Nanobody substitutions against large ribosomal subunit protein eL27

The target, eL27 from Protostomia: MGKIMRPNKVVLILSGKYAGRKAVIVKNNDDGTPDKQYGHALVAGIDRYPRKVTRRMGKKKLTKYSKIKPFLKVYNYNHLMPTRYTVEIPFDKSVVNKETWKDPAKRRKSRREVKAKFEERYKSKKNPWFFQKLRF

The starting nanobody (both chains are numbered sequentially, with no antibody scheme): DVQLVESGGGVVQPGGSLRLSCVASGYSYTLNSYGWYRQAPGKEREKVAHILGNILKIYADSAKGRFTISRDESKNTVYLQMNSLRPEDTAAYYCRALDVDYQDDYWGQGTLVTVSS

Modelled complex:
Amino acid sequence: MGKIMRPNKVVLILSGKYAGRKAVIVKNNDDGTPDKQYGHALVAGIDRYPRKVTRRMGKKKLTKYSKIKPFLKVYNYNHLMPTRYTVEIPFDKSVVNKETWKDPAKRRKSRREVKAKFEERYKSKKNPWFFQKLRF
Amino acid sequence: DVQLVESGGGVVQPGGSLRLSCVASGYSYTLNSYGWYRQAPGKEREKVAHILGNILKIYADSAKGRFTISRDESKNTVYLQMNSLRPEDTAAYYCRALDVDYQDDYWGQGTLVTVSS
Repeated sequence: MGKIMRPNKVVLILSGKYAGRKAVIVKNNDDGTPDKQYGHALVAGIDRYPRKVTRRMGKKKLTKYSKIKPFLKVYNYNHLMPTRYTVEIPFDKSVVNKETWKDPAKRRKSRREVKAKFEERYKSKKNPWFFQKLRF
Repeated sequence: DVQLVESGGGVVQPGGSLRLSCVASGYSYTLNSYGWYRQAPGKEREKVAHILGNILKIYADSAKGRFTISRDESKNTVYLQMNSLRPEDTAAYYCRALDVDYQDDYWGQGTLVTVSS
């Protein structure tokens, strides 16, 4: 379990508001902390997925269709399902971490960083599976 | 190879209950999603319920409140508890296993449920 839950691992959310969404692990903690005595991870995920884009699309339309609504949240490992996929996105770790997550003012900045990086990655057409909504 | 075997179908009166079982056998470490589907004569196969990671449960509107999907990982078995059965629930019920990583679909042979007086 712990070796599977590593930074950049893509996971599926199994419970709560974002159930069914894809996310990437930003920071994991296999052994727990004094306040959370279980394996848990900070994840950056996709709440609202981007629209499909085409090769002929103009720059303005490409930007519009590439909009992503992200989320940032801590989950117990039991509420995450690891996939075989990884997505390596270089988040600014001074902005996106557990400490900034706990502070509402800093959380807004963290969310903007995640949004910008996700949208940049999607526009480059990397990791298409991550940016597709999972259908059941 | 993954094999799915359904059981628990039969004939039951309206208002009755049945519990369907689906035993998965064979080798798969990436298999992580299970569902129940049904097909009445002359109709397309439709989703009834799906379970991901023993936690995320998704139901069709027709099943909500009456059916419960569950999984026992130790027995590699998925269940569908069907309560308050109606004649329109009459169908062949199929177990589905979906490997999210490899996008492989596996289907059982089906078990027949008949709800009639």

All structures here are computed rather than measured, and every effect on binding is a call based on how favorable the modelled interface looks.

Step 1. Y29E (probably a better binder, as modelled). This CDR1 position has no steady contact with the target as either tyrosine or glutamate. The differences appear in CDR3, where the binder's D99 and D101 gain salt bridges to target K3 and its V100 picks up target F136. Extra negative charge may suit a target so rich in lysine and arginine, but the contacts at position 29 do not explain the gain. Y29E is carried forward into the running best.

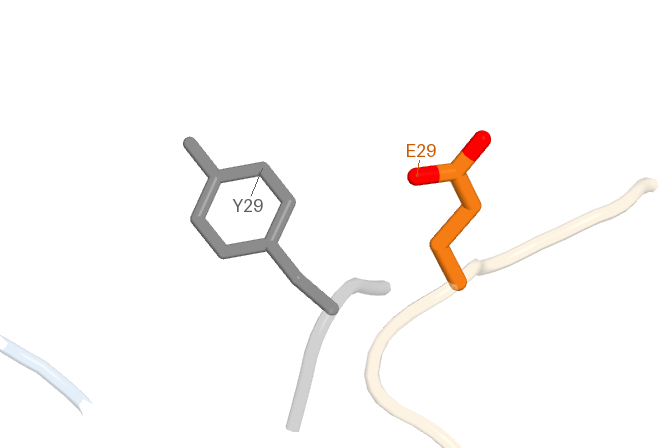
Y29E, with the old side chain gray and the new one orange; target residues are blue in the close-ups, but none is near enough to be drawn here. The close-ups each come from a single predicted structure, whose polar contacts are dashed; some don't hold up in repeat predictions, and the text doesn't count them.

Step 2. Swap in D101E and the binder is predicted to bind about as well as the running best. In CDR3, D101 forms a salt bridge with target K3, lies against T83, R84 and Y85, and hydrogen bonds to the R84 backbone. Glutamate keeps the K3 bridge, the T83 contact and that hydrogen bond, and trades the packing on R84 and Y85 for a backbone hydrogen bond to Y85. The binder's V100 gains target L134, while its D99 lets go of K3. Either acid seems able to serve here, and the substitution is not kept.

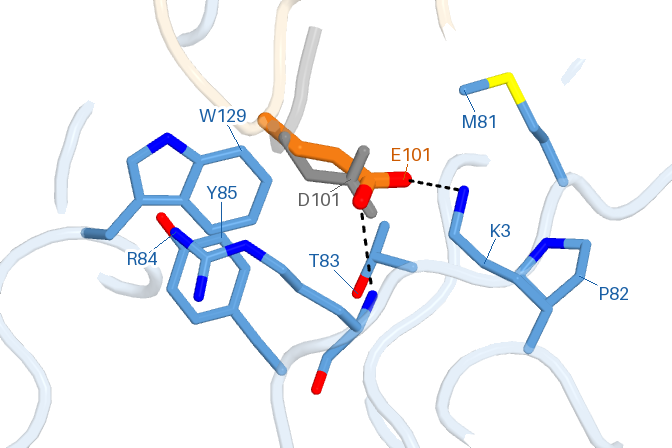
D101E with target K3, M81, P82, T83, R84, Y85 and W129.

Step 3. Note: I58F is expected to weaken the complex with the target. I58, in CDR2, rests against F136, the last residue of the target chain. With phenylalanine the binder no longer settles into a reliable pose, so there are no new contacts to read. Pairing two aromatic rings can be favorable, but my guess is that this spot lacks room for the second one. I58 stays.

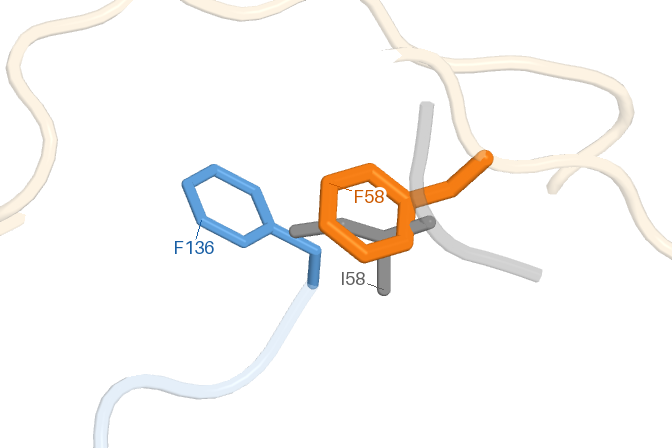
I58F with target F136.

Step 4. L52F+L56Y+Y102F (predicted to be a worse binder). In CDR2, L52 covers target L14, M81 and F136, whereas F52 gives up L14 and adds L12 and L134. L56 touches only target A19, and Y56 extends to L14 and G20 as well. In CDR3, position 102 leaves target K3 and R84 for F136 once its hydroxyl is gone. The binder's V100 moves from F136 to M81, T83 and L134, and its D101 loses both the K3 salt bridge and T83. The new hydrophobic contacts may not pay for the disturbed polar ones, though no single substitution can be blamed from this step. None is kept.

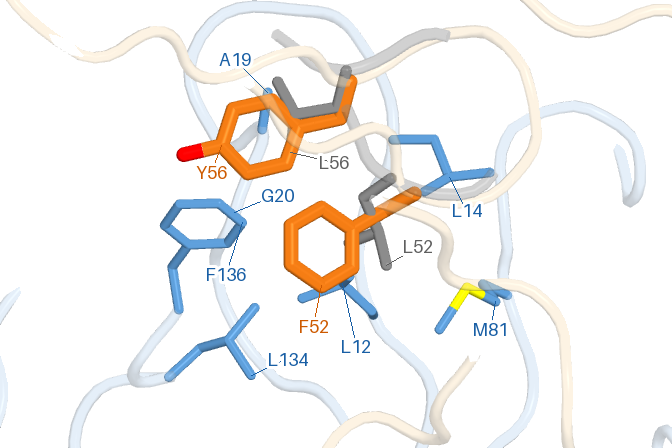
L52F+L56Y with target L12, L14, A19, G20, M81, L134 and F136.

Step 5. Swap in L52I and predicted binding ends up roughly level with the running best. Isoleucine holds on to target M81 and F136, and touches L12 where leucine touched L14. The two side chains are equal in size and similarly hydrophobic, so this patch apparently tolerates a change in branching. L52 remains.

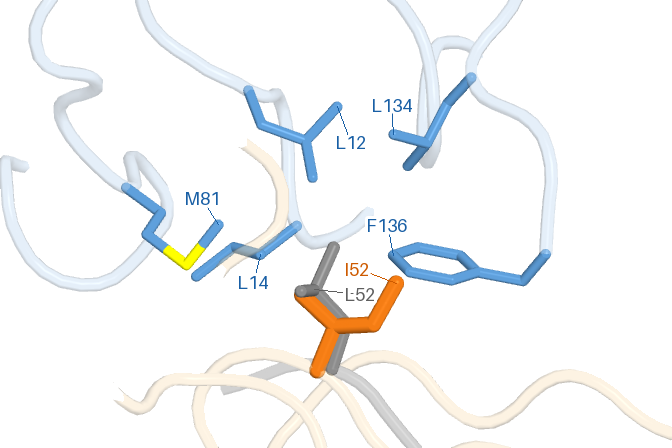
L52I with target L12, L14, M81, L134 and F136.

Step 6. Note: L98R+D101E+Q103E is expected to strengthen the complex. All three sit in CDR3. L98 simply leans on target F136, while R98 keeps that contact, lies along R135 and hydrogen bonds to its backbone. Arginine can do both jobs because it has a long aliphatic stem and a hydrogen-bonding tip. E101 retains the contacts of D101 and adds a salt bridge to target R84, plus backbone hydrogen bonds to R84 and Y85. Q103 has no lasting contact, and E103 only grazes target W129 and R135.

Elsewhere, the binder's L56 reaches F136, its R96 hydrogen bonds to the F136 backbone, and its V100 shifts from F136 to L134, while D99 loses the K3 bridge. D101E alone was neutral in step 2, so the gain presumably needs at least one of the other substitutions, but I can't say which. All three join the running best.

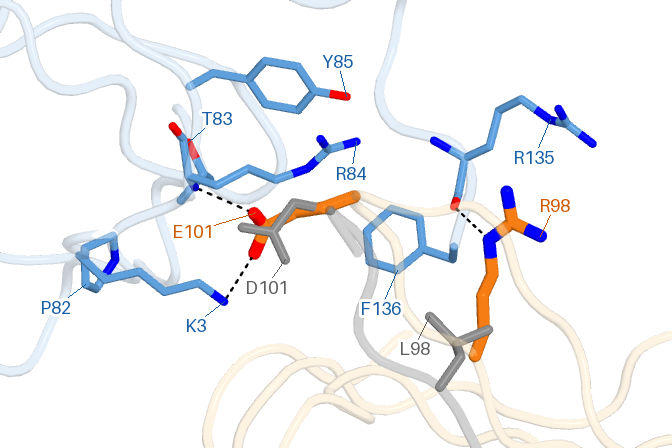
D101E+L98R with target K3, P82, T83, R84, Y85, R135 and F136.

Step 7. I55M (probably a neutral change, by prediction). I55, in CDR2, sits against target L14. Methionine keeps that contact and stretches to target H79, with no evident benefit. The position seems to accept either hydrophobic side chain, and I55 is retained.

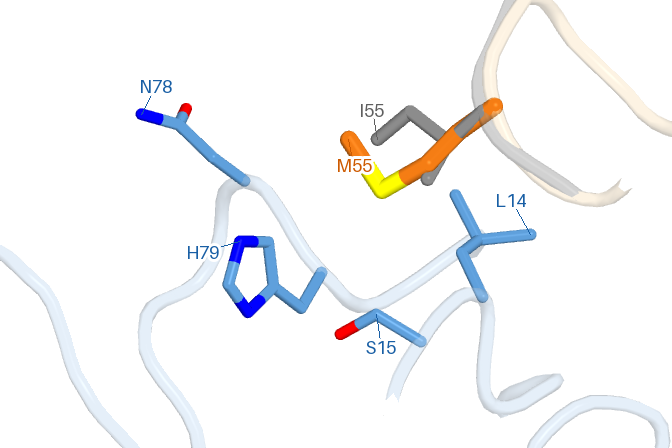
I55M with target L14, S15, N78 and H79.

Step 8. Swap in L52F and the binder ends up weaker in the prediction. This isolates one substitution from step 4, now on the newer running best. The ring keeps leucine's contacts with target L14, M81 and F136 and adds L12 and L134, but over in CDR3 the binder's E101 stops packing against target R84. Touching more residues need not mean a better fit: the bulkier side chain may nudge the rest of the interface out of place. L52 stays.

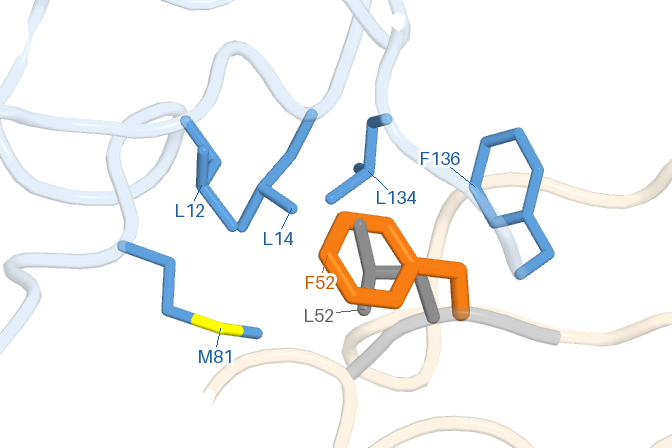
L52F with target L12, L14, M81, L134 and F136.

Step 9. Note: L56Q is expected to weaken the complex severely. L56 spans target L14, A19 and F136, and glutamine keeps only A19. The losses spread, with the binder's L52 leaving M81, I58 leaving F136 and R98 no longer lying against R135. A hydrogen bond from framework K47 to the F136 backbone and a V100 contact with F136 do not make up for them. A polar amide is a poor match for these nonpolar side chains, and leucine likely helps seat its neighbors too. The substitution is dropped.

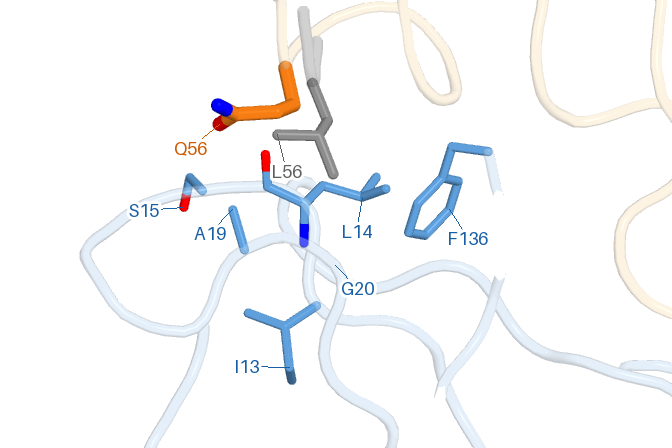
L56Q with target I13, L14, S15, A19, G20 and F136.

Step 10. I58T (a worse binder, according to the prediction). Threonine is branched like isoleucine but smaller and more polar, and it fails to keep hold of target F136. The binder's R98 gains a hydrogen bond to the F136 backbone, which evidently does not compensate. Taken with step 3, this suggests that position 58 needs enough hydrophobic bulk to reach the ring without crowding it. I58 stays.

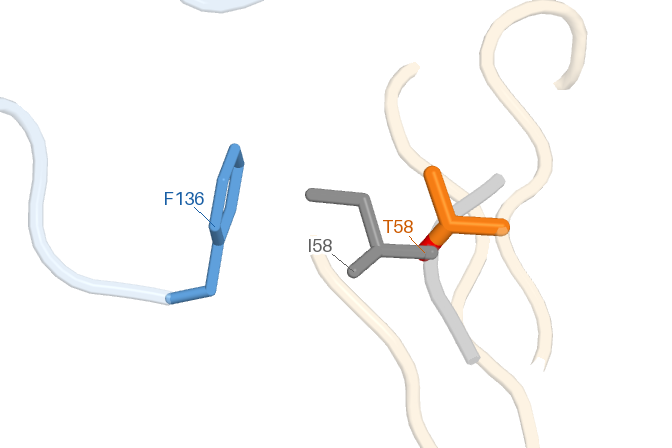
I58T with target F136.

Step 11. Swap in V100Y and the binder is predicted to end up much weaker. In the running best, this CDR3 valine tucks against target L134. The tyrosine variant yields no trustworthy pose, so any explanation is an inference, but a large ring with a hydroxyl could well be too much for a space that suits valine. V100 is retained.

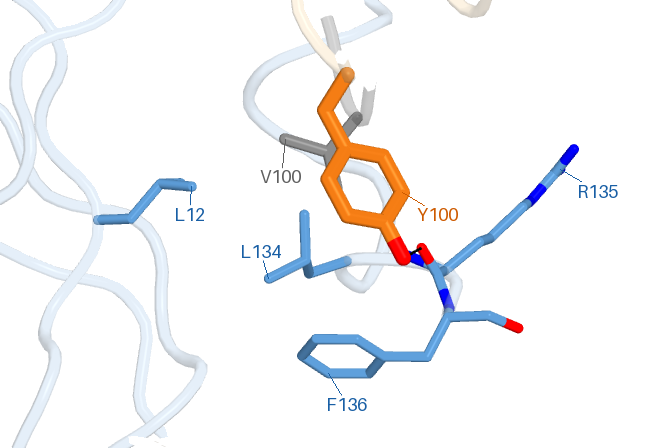
V100Y with target L12, L134, R135 and F136.

Step 12. Note: R96F is expected to leave the complex about as strong as it was. R96, at the base of CDR3, hydrogen bonds to the backbone of target F136. Phenylalanine cannot make that bond and finds no stable contact of its own, and the binder's R98 also slips off F136. Since the outcome hardly moves, the R96 bond looks dispensable. With nothing gained, the running best is unchanged.

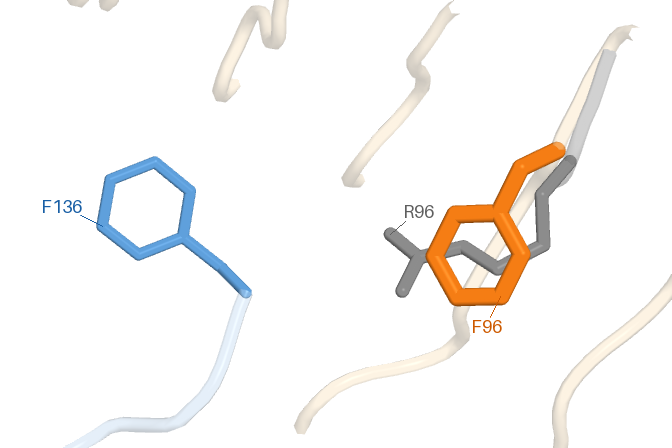
R96F with target F136.

Step 13. L52Y (modelled as a far worse binder). Leucine's fit against target L14, M81 and F136 gives way to a complex with no dependable pose. Isoleucine was tolerated here and phenylalanine was unfavorable, and tyrosine adds a hydroxyl to that same ring. The likely problem is excess bulk, compounded by a polar group in a hydrophobic patch. L52 stays.

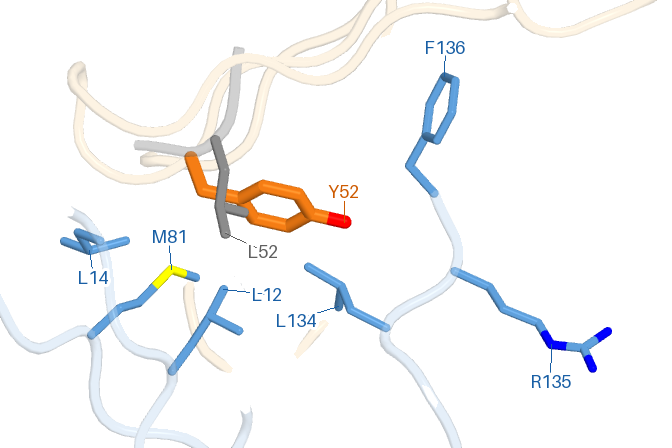
L52Y with target L12, L14, M81, L134, R135 and F136.

Step 14. Swap in H50L and the binder ends up with stronger predicted binding. Both histidine and leucine at this CDR2 position touch target F136. With leucine, the binder's S33 and V100 also close in on F136, while R96 loses the backbone hydrogen bond that looked expendable in step 12. Replacing a polar imidazole with an aliphatic side chain plausibly gives the phenyl ring a snugger, more hydrophobic pocket. H50L is carried forward.

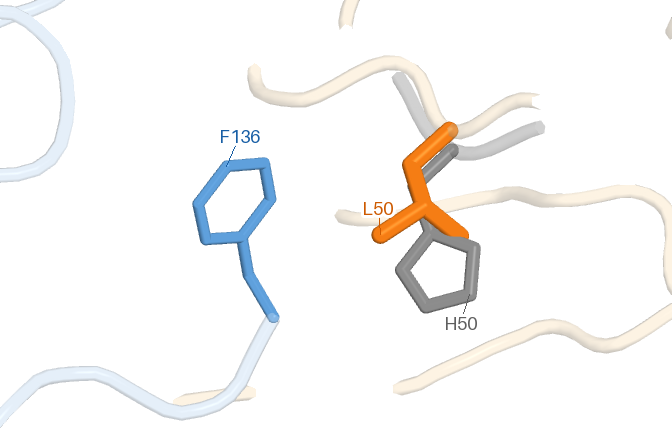
H50L with target F136.

Step 15. Note: N32P+G53F+L56F is expected to weaken the complex greatly. In CDR1, N32 rests on target M81, which proline only brushes. In CDR2, G53 scarcely reaches M81, whereas F53 spreads across L12, L14, M81 and F136. F56 keeps target L14 and A19 but loses leucine's contact with F136. The whole pose shifts: the binder's L52 and I55 come off L14 and I58 comes off F136, although R96 regains its bond to the F136 backbone. The added rings may be displacing side chains that already fitted, but their effect cannot be separated from that of the proline. All three are discarded.

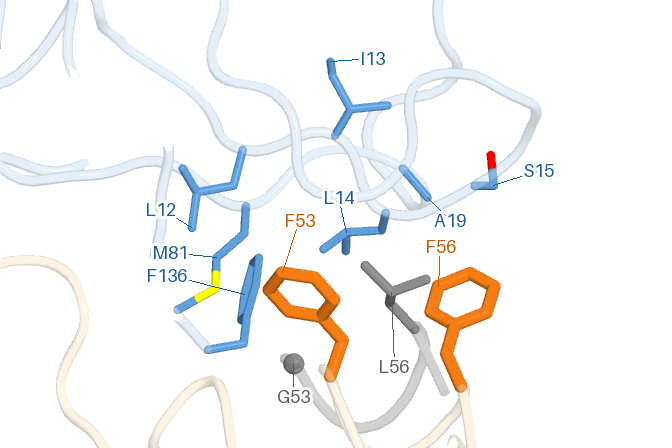
L56F+G53F with target L12, I13, L14, S15, A19, M81 and F136.

Step 16. S33A (computed to be a worse binder). Serine and alanine at this CDR1 position both touch target F136, and the only contact lost is between the binder's L56 and F136. The hydroxyl may help shape the pocket, but it shows no hydrogen bond to the target, and the contacts leave the result largely unexplained. S33 stays.

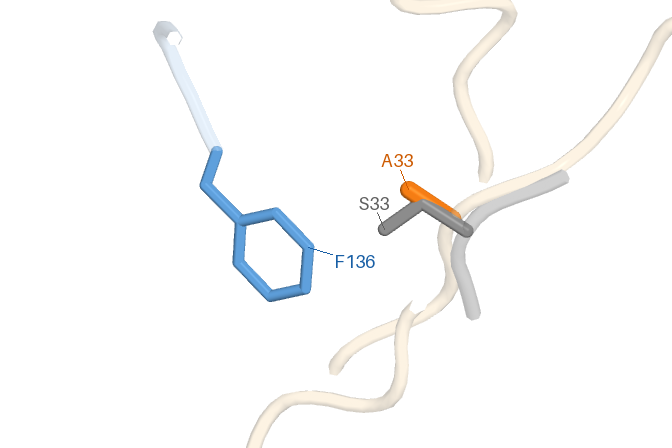
S33A with target F136.

Step 17. Swap in S33H+L52V+V100M and predicted binding ends up far weaker. H33 touches target F136, as serine does. The shorter V52 keeps M81 and F136 but loses L14. M100 abandons valine's partners, L134 and F136, for L12, M81 and T83. The binder's R98 then loses its whole grip on R135 and F136. New contacts from binder K47 to F136, Y102 to the R135 backbone and E103 to R84 (a salt bridge) do not rescue it. The rearrangement around the end of the target chain is a plausible cause, though it cannot be pinned on one substitution. None is kept.

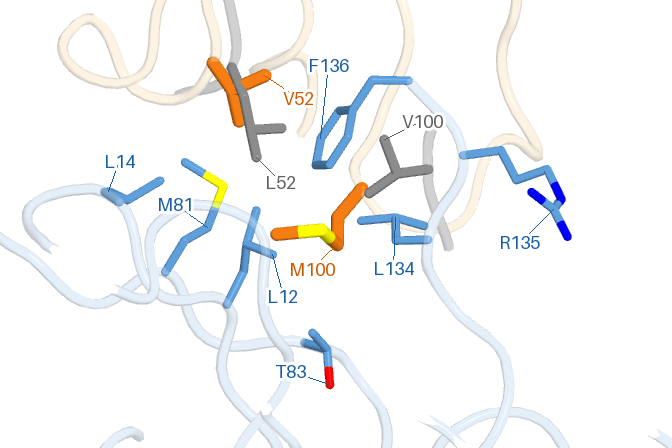
V100M+L52V with target L12, L14, M81, T83, L134, R135 and F136.

The best design overall is the one from step 14, carrying Y29E+H50L+L98R+D101E+Q103E. It has a confidently modelled interface and is predicted to bind far better than the starting nanobody.

Final sequence: DVQLVESGGGVVQPGGSLRLSCVASGYSETLNSYGWYRQAPGKEREKVALILGNILKIYADSAKGRFTISRDESKNTVYLQMNSLRPEDTAAYYCRARDVEYEDDYWGQGTLVTVSS

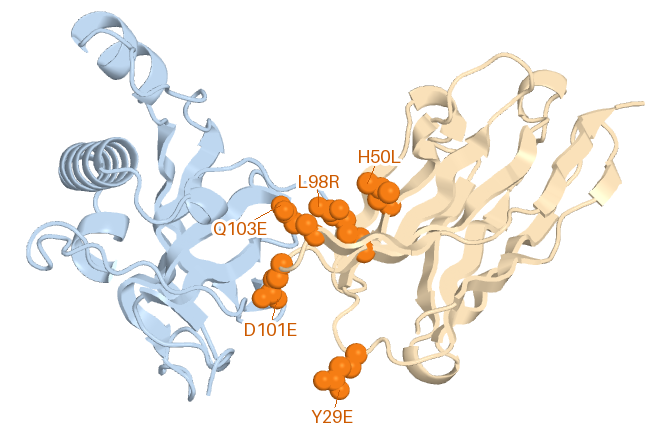
The final complex, with the target pale blue, the binder pale orange and the side chains that differ from the start as orange spheres.

So what does this target want? The predictions favor enclosing its F136 with mostly aliphatic side chains: the binder's L50, L52, L56, I58 and V100, joined by the small S33 and the stem of R98. They also favor covering the neighboring hydrophobic patch of target L14, A19 and M81 with leucine or isoleucine at 52, leucine at 56, and isoleucine or methionine at 55.

On the polar side, the favored arrangement has an acid at binder position 101 bridging to target K3, and in the final design to R84 too, while hydrogen bonding along the backbone of R84 and Y85. R98 bonds to the target's R135 backbone, although its benefit was only seen together with E101 and E103. Glutamate is also favored over tyrosine at 29, without any steady contact.

The predictions argue against aromatic rings at binder positions 52, 58 and 100, against polar replacements such as Q56 and T58, and against trimming S33 to alanine. Around F136, they favor a close fit over extra bulk.